Nanobody design against an ISAs1 family transposase

The target is an ISAs1 family transposase from Allofrancisella inopinata: MSTKATASIFHHFEQVSDPRINRKKRHKLIDIFFMTITAVICGANNWVMIEEFCKSKEEWLNNILDLENGIPSHDTFGRVFAALNTQEFIECFNQWMKDI

The starting nanobody, numbered sequentially along its chain: QVQLVESGGGSVQAGGSLRLSCAASGKTFRLIAVGWFRQAPGKEREGVAALIPVLGLSYYADSVKGRFTVSLDNAKNTVYLQMNSLKPEDTALYYCAAGARDEDEEPPLELFAYWGQGTQVTVSA

Here is the predicted structure of the unmutated complex.
């Protein structure tokens, strides 16, 4: 993953509100976004494939994200994205497209 | 490697319509992101429209919302930009861009790694 793409993801998506109310979150929201977006860029097209991609690249991801709790399950990815404020996420995506 | 070739550009009067096409070709590949960018003389390149189908995301620049529509024909690996109600300020060189997975090569890890050469659109008053 290029350094420019990595910086763009962190920069544009860090402001999305975390919908989870559990104070003991195992994974930061921005890390979930990074993993999801990079997996999709590399061809994953469902949450199971996203988990599989991330597990296959776990060492690389851990060097970037410091994943103390490993790779989230596909259910975690799905639940987080289902609970997001859609308008906040879309606005971040729109700003990312403007900067390309 | 994936190659992108634009077509459908040309000259049109204000208020008119054009449809740009972008044919993607290469060995076995799948398009994961597609988009259109434009550059007018003396200006920086700007994003016009984009799709990331697996995320259900689409983008349109404010200046083109309601007038332009990006679409992807997966069967033909062809990206379209339907441009309606054209204005002189839409005059620019339009580039097709794509992210793609090429099964025979390590895919580039950028959202838009492949770019066409551009097709000129000129809108006269």

All structures and outcomes here are computed predictions, untested in the laboratory.

1. How does the starting nanobody fare with Tyr59Pro, Arg101Ser and Glu110Ala? The candidate scores below it and has no reliable pose. Tyr59 in CDR2 normally lies against target Phe93, Asn94, Met97 and Lys98, while Arg101 in CDR3 hydrogen-bonds to the target's Cys42 backbone. Shorter side chains probably cannot replace them.

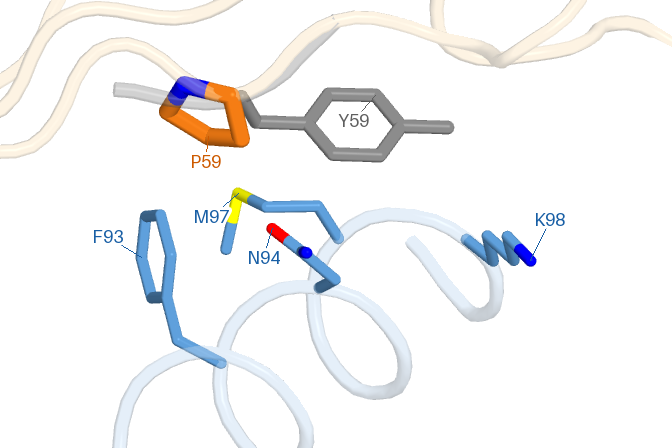
Tyr59Pro overlaid on the earlier pose near target Phe93 and Met97, with the old side chain gray, the new orange and target residues blue. Here and below, any dashes link polar atoms that lie close in one sampled model; only those that persist from model to model count as bonds in the text.

2. What follows from Ile32Tyr, Leu109Lys and Glu110Leu? The calculation disfavors them and finds no dependable placement. Ile32 in CDR1 rests on target Ile41, and Leu109 on target Met1. Added bulk or charge may disturb these nonpolar contacts.

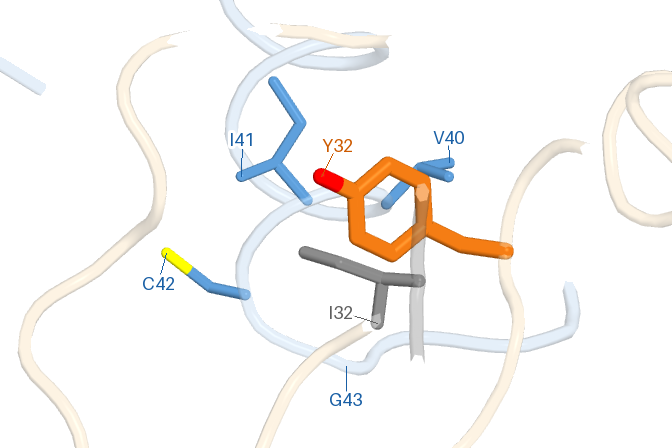
Ile32Tyr beside target Val40 to Gly43.

3. What about Ile32Val, Ile52Gly and Tyr59His? By the model, this candidate is less likely to bind, and its position is uncertain. Each edit shrinks a contact residue, and glycine removes the side chain that Ile52 sets against target Phe93.

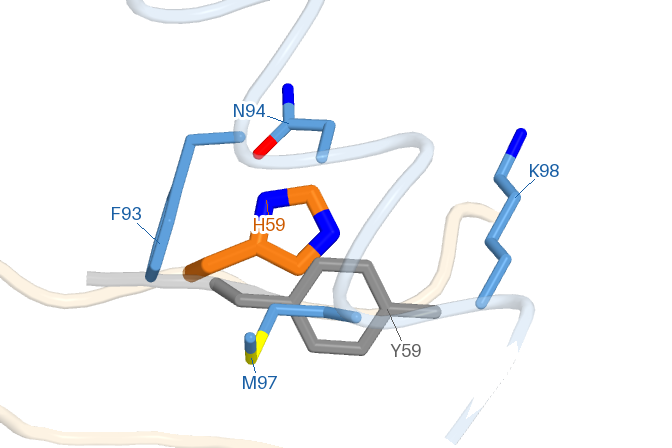
Tyr59His overlaid on the earlier pose near target Phe93 and Met97.

4. Where do Leu57Asn, Arg101Leu and Asp102Pro lead? They score below the incumbent, still the starting design, without a trustworthy pose. Polar asparagine seems a poor substitute for Leu57 against target Phe89 and Phe93, and leucine cannot make Arg101's side-chain hydrogen bond.

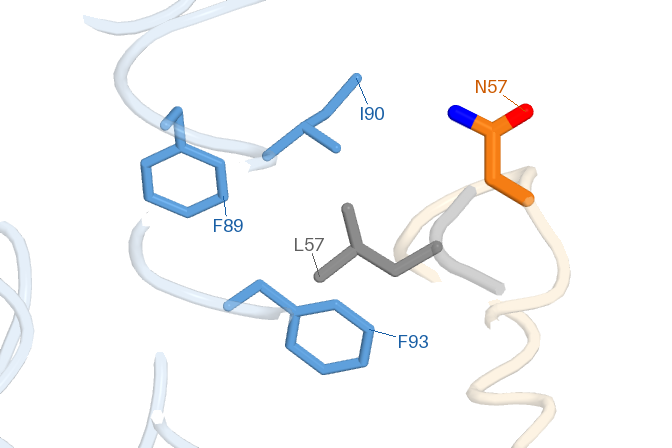
Leu57Asn overlaid on the earlier pose near target Phe89, Ile90 and Phe93.

5. How do Ile32Asn and Asp104Trp compare? The candidate scores far above the incumbent and replaces it. Where Ile32 leaned on target Ile41, Asn32 hydrogen-bonds to the backbone of target Val40, Gly43 and Ala44. Trp104 only grazes target Lys57. A small amide suits exposed backbone at a helix end, so Asn32 is the likelier cause, though neither edit is tried alone.

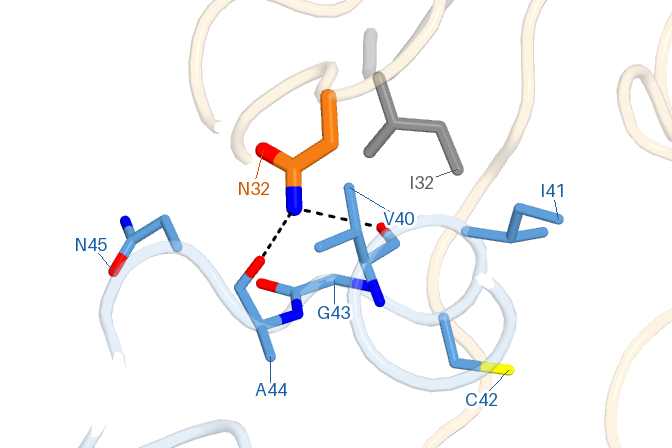
Ile32Asn beside target Val40 to Asn45.

6. What happens with Leu57Phe, Leu109Met and Phe112Asp? The calculation strongly disfavors them, and the pose shifts. Phe57 trades target Phe93 for Thr86, and Met109 lacks Leu109's backbone hydrogen bond to target Ala5. Asp112 gives up Phe112's contacts with target Met97 and Ile100, nonpolar partners that probably suit a charge poorly.

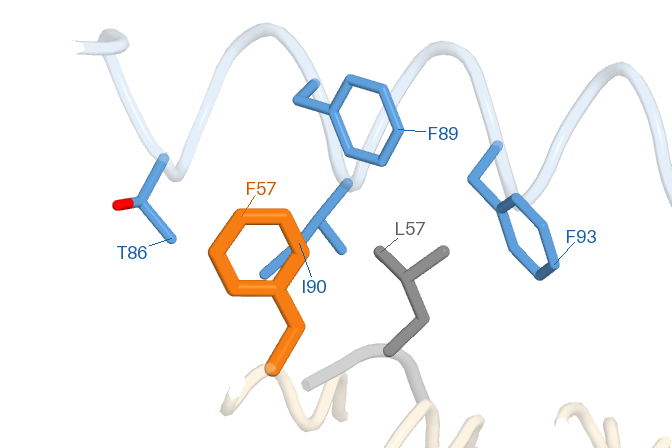
Leu57Phe beside target Thr86, Phe89, Ile90 and Phe93.

7. How does the model judge Tyr59Thr with Leu111Tyr? It finds the candidate much less likely to bind. Thr59 no longer reaches target Met97 or Lys98. In CDR3, Tyr111 keeps target Ile41 and Trp96 but exchanges Ile100 for Ala5 and Ile9, perhaps because the ring fits leucine's space poorly.

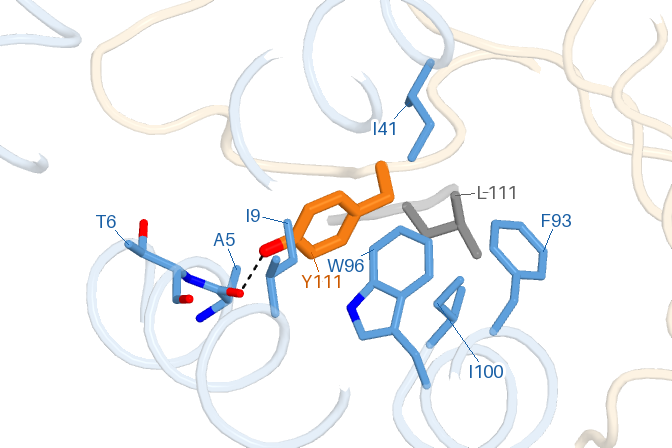
Leu111Tyr among target Ala5, Ile9, Ile41, Trp96 and Ile100.

8. And Glu110Pro with Leu111Phe? This pair scores below the incumbent. Phe111 retains leucine's partners, but proline removes Glu110's salt bridge to target Lys4. Binder Asn32 also loses its bonds to target Gly43 and Ala44, suggesting a disturbance beyond CDR3.

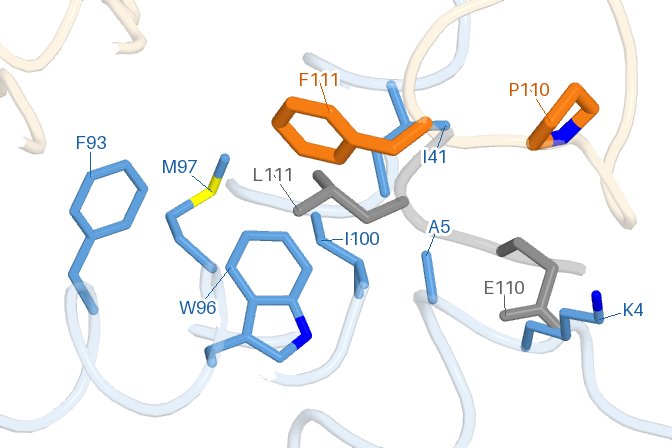
Leu111Phe and Glu110Pro near target Lys4, Ile41, Trp96 and Ile100.

9. What do Val54Leu, Trp104Met and Leu111Ile do? The candidate scores about level with the incumbent, which stays. Leu54 exchanges target Val40 for Asn46, Met104 makes a backbone hydrogen bond with target Lys57, and Ile111 keeps target Ile41 and Trp96 while losing Ile100. Gains and losses may cancel.

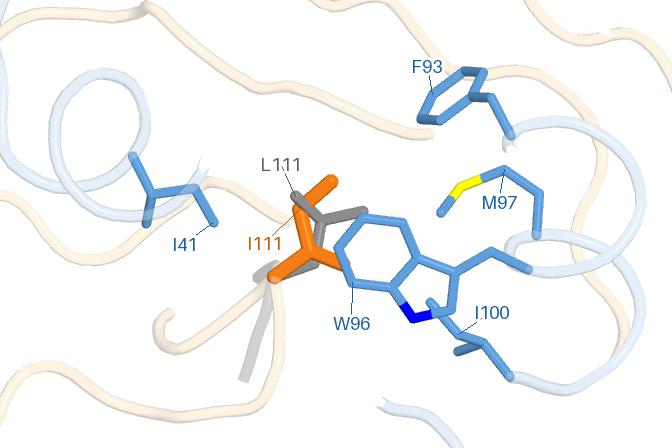
Leu111Ile among target Ile41, Trp96 and Ile100.

10. What is the result of Ala50Val and Tyr59His? The candidate falls far below the incumbent in score. Val50 touches target Met97 as alanine did. His59 gains a hydrogen bond to target Asn94 but leaves Phe93 and Lys98, so tyrosine's broad coverage may matter more than that bond.

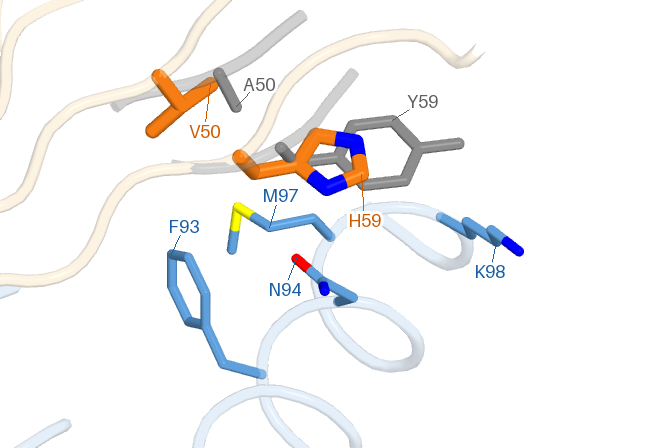
Tyr59His and Ala50Val beside target Phe93, Asn94, Met97 and Lys98.

11. How do Leu57Phe, Tyr59Leu and Pro108Tyr fare? They are heavily disfavored by the calculation. Phe57 keeps leucine's partners, but Leu59 loses target Met97 and Lys98, and Tyr108 only brushes target Ile41 where proline sat against Ile41 and Cys42. Hydrophobicity alone seems insufficient at position 59.

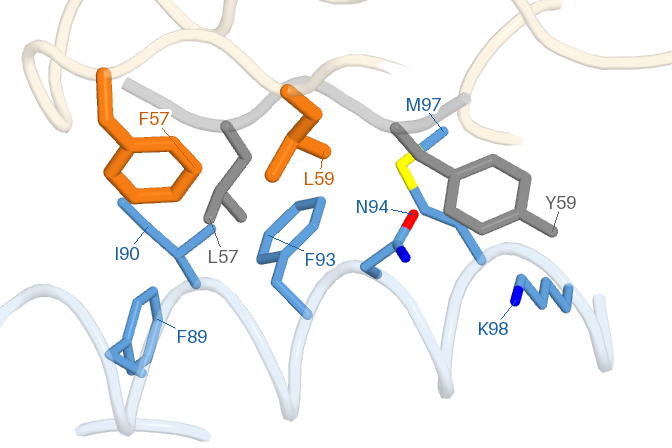
Tyr59Leu and Leu57Phe beside target Phe89, Ile90, Phe93 and Met97.

12. What comes of Val54Phe, Gly99Ala and Pro108Ser? By the model, the candidate is more likely to bind, and it becomes the incumbent. Valine touched target Val40 and Asn45, whereas Phe54 spreads over Asn45, Asn46, Trp47 and Ile50. Ala99 adds a methyl group against target Ile41. This extra packing plausibly outweighs Ser108's looser contact with target Ile41 and Cys42.

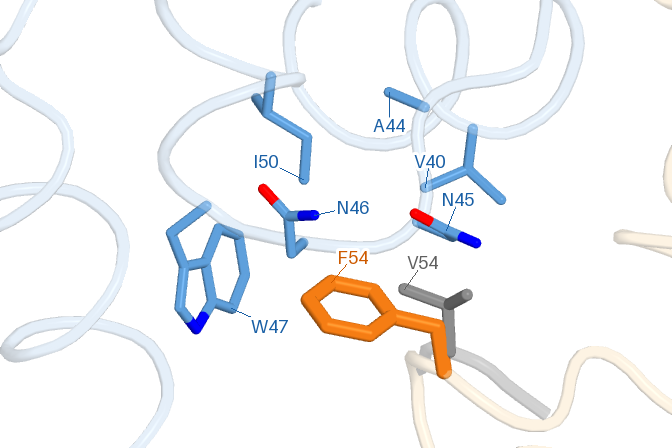
Val54Phe beside target Val40, Asn45, Asn46, Trp47 and Ile50.

13. Where do Leu57Tyr and Pro107Tyr place the design? They score far below the incumbent. Tyr57 hydrogen-bonds to target Asn94 and the Phe93 backbone but leaves Phe89, while Tyr107 keeps target Trp60 and loses Lys57. The new bonds apparently do not compensate for the altered packing.

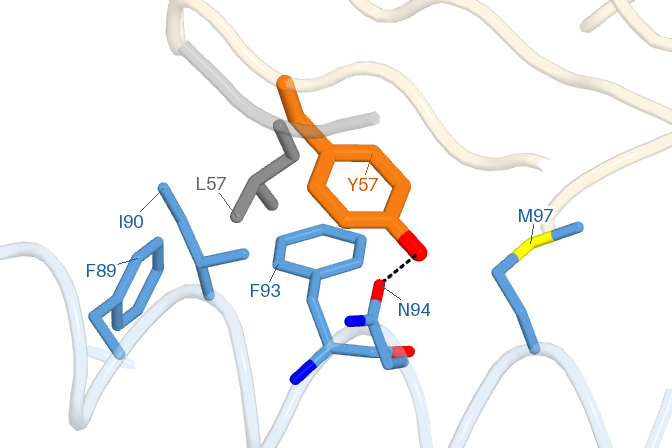
Leu57Tyr beside target Phe89, Ile90, Phe93, Asn94 and Met97.

14. What about Asn32Gly with Tyr59Arg? The model makes binding much less likely. Glycine loses Asn32's hydrogen bonds to the target backbone, and Arg59 keeps target Asn94 and Met97 but not Phe93 or Lys98. Either loss could account for the drop.

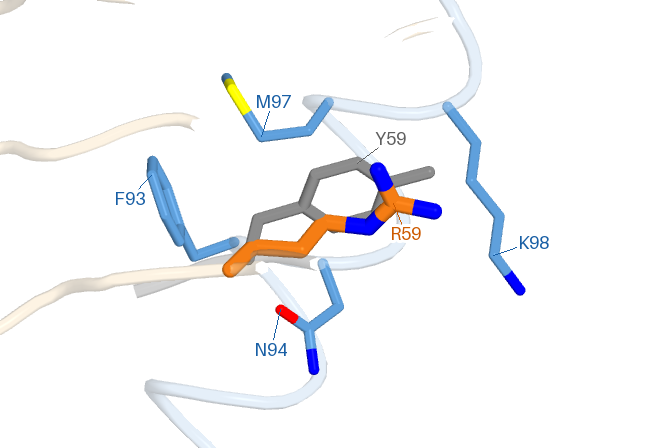
Tyr59Arg beside target Phe93, Asn94, Met97 and Lys98.

15. How are Phe54Tyr, Leu57Ala and Ala99Ser received? The calculation disfavors them. Tyr54 keeps phenylalanine's contacts and adds hydrogen bonding to target Trp47. However, Ala57 falls short of target Phe89 and Ile90, and Ser99 hardly meets target Ile41. Those losses may mask any benefit from the tyrosine.

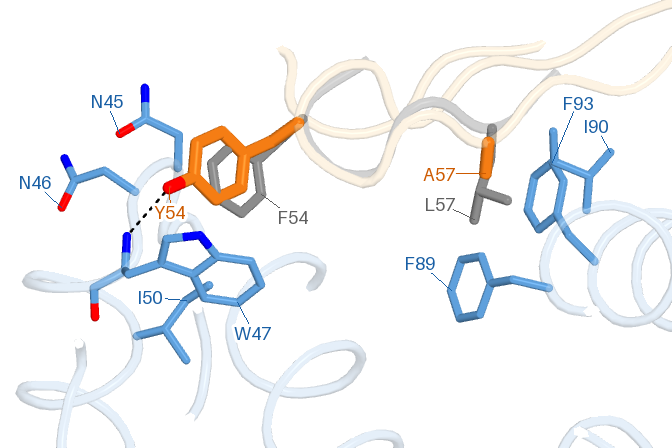
Phe54Tyr and Leu57Ala near target Trp47, Ile50, Phe89 and Phe93.

16. What is the effect of Arg101Gln, Pro107Phe and Glu110Tyr? The candidate scores above the incumbent and takes its place. Glu110 had become peripheral, whereas Tyr110 lies against target Thr3 and Lys4, and binder Leu109 regains a backbone hydrogen bond to target Ala5. Gln101 stays marginal, like the arginine, and Phe107 gives up target Lys57 and Trp60. A closer fit to the target's N-terminal segment may explain the gain.

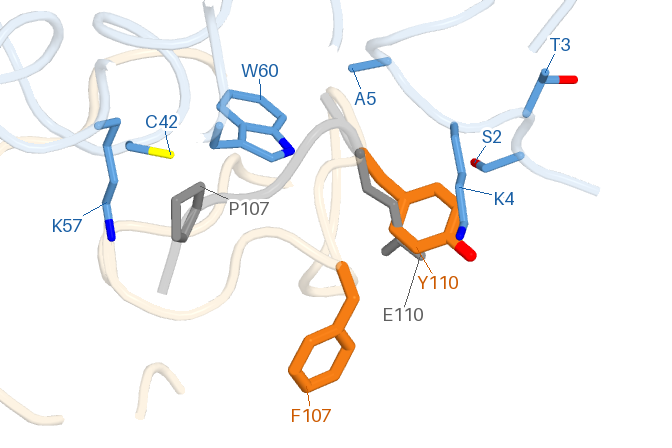
Glu110Tyr and Pro107Phe near target Thr3, Lys4, Lys57 and Trp60.

17. How do Phe107Ser and Leu109Lys compare? By the model, the candidate is less likely to bind than the incumbent. Phe107 had only skimmed target Lys4, but Leu109 sat against target Thr38 and Trp60 and bonded to the Ala5 backbone. Lys109 loses these interactions, probably because its charge suits that spot poorly.

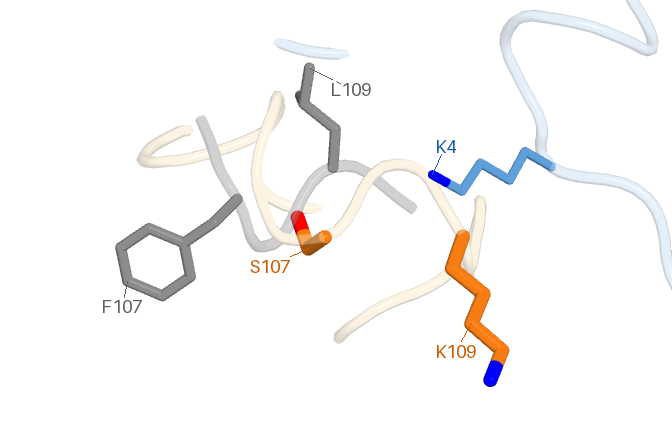
Leu109Lys and Phe107Ser near target Lys4, with the old binder overlaid on the new pose.

The best design is candidate 16, which scores far above the start and has a confidently predicted interface. It carries Ile32Asn, Val54Phe, Gly99Ala, Arg101Gln, Asp104Trp, Pro107Phe, Pro108Ser and Glu110Tyr.

Its sequence is: QVQLVESGGGSVQAGGSLRLSCAASGKTFRLNAVGWFRQAPGKEREGVAALIPFLGLSYYADSVKGRFTVSLDNAKNTVYLQMNSLKPEDTALYYCAAAAQDEWEEFSLYLFAYWGQGTQVTVSA

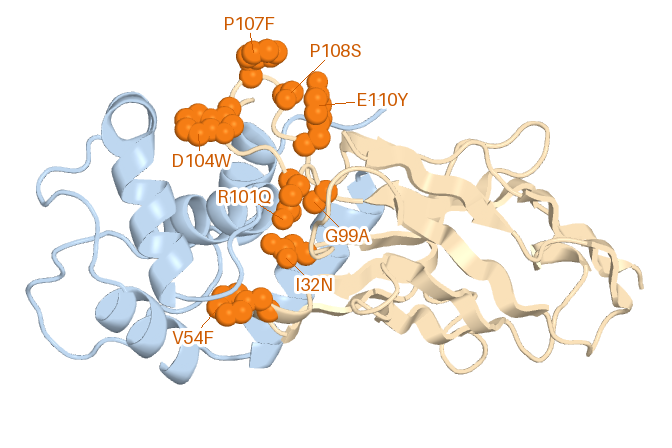
The final complex, with the target pale blue, the binder pale orange and side chains that differ from the start as orange spheres.

The predictions favor a mostly hydrophobic interface with a polar anchor, binder Asn32, bonded to the backbone of target Val40, Gly43 and Ala44. In CDR2, they favor an aromatic ring at 54 over target Asn45 to Ile50, leucine at 57 against target Phe89, Ile90 and Phe93, and tyrosine at 59 spanning target Phe93 to Lys98.

In CDR3, they favor Ala99 and an aliphatic residue at 111 against target Ile41, with Leu109 and Tyr110 along the target's N-terminal segment. Binder Phe112 and framework Phe37 cover target Met97 and Ile100.

The calculation disfavors candidates that replace Leu57 or Tyr59, even when they gain hydrogen bonds, and those with a charge at 109 or 112 or a ring at 111. Because every candidate combines edits, these preferences are inferences from the overall pattern.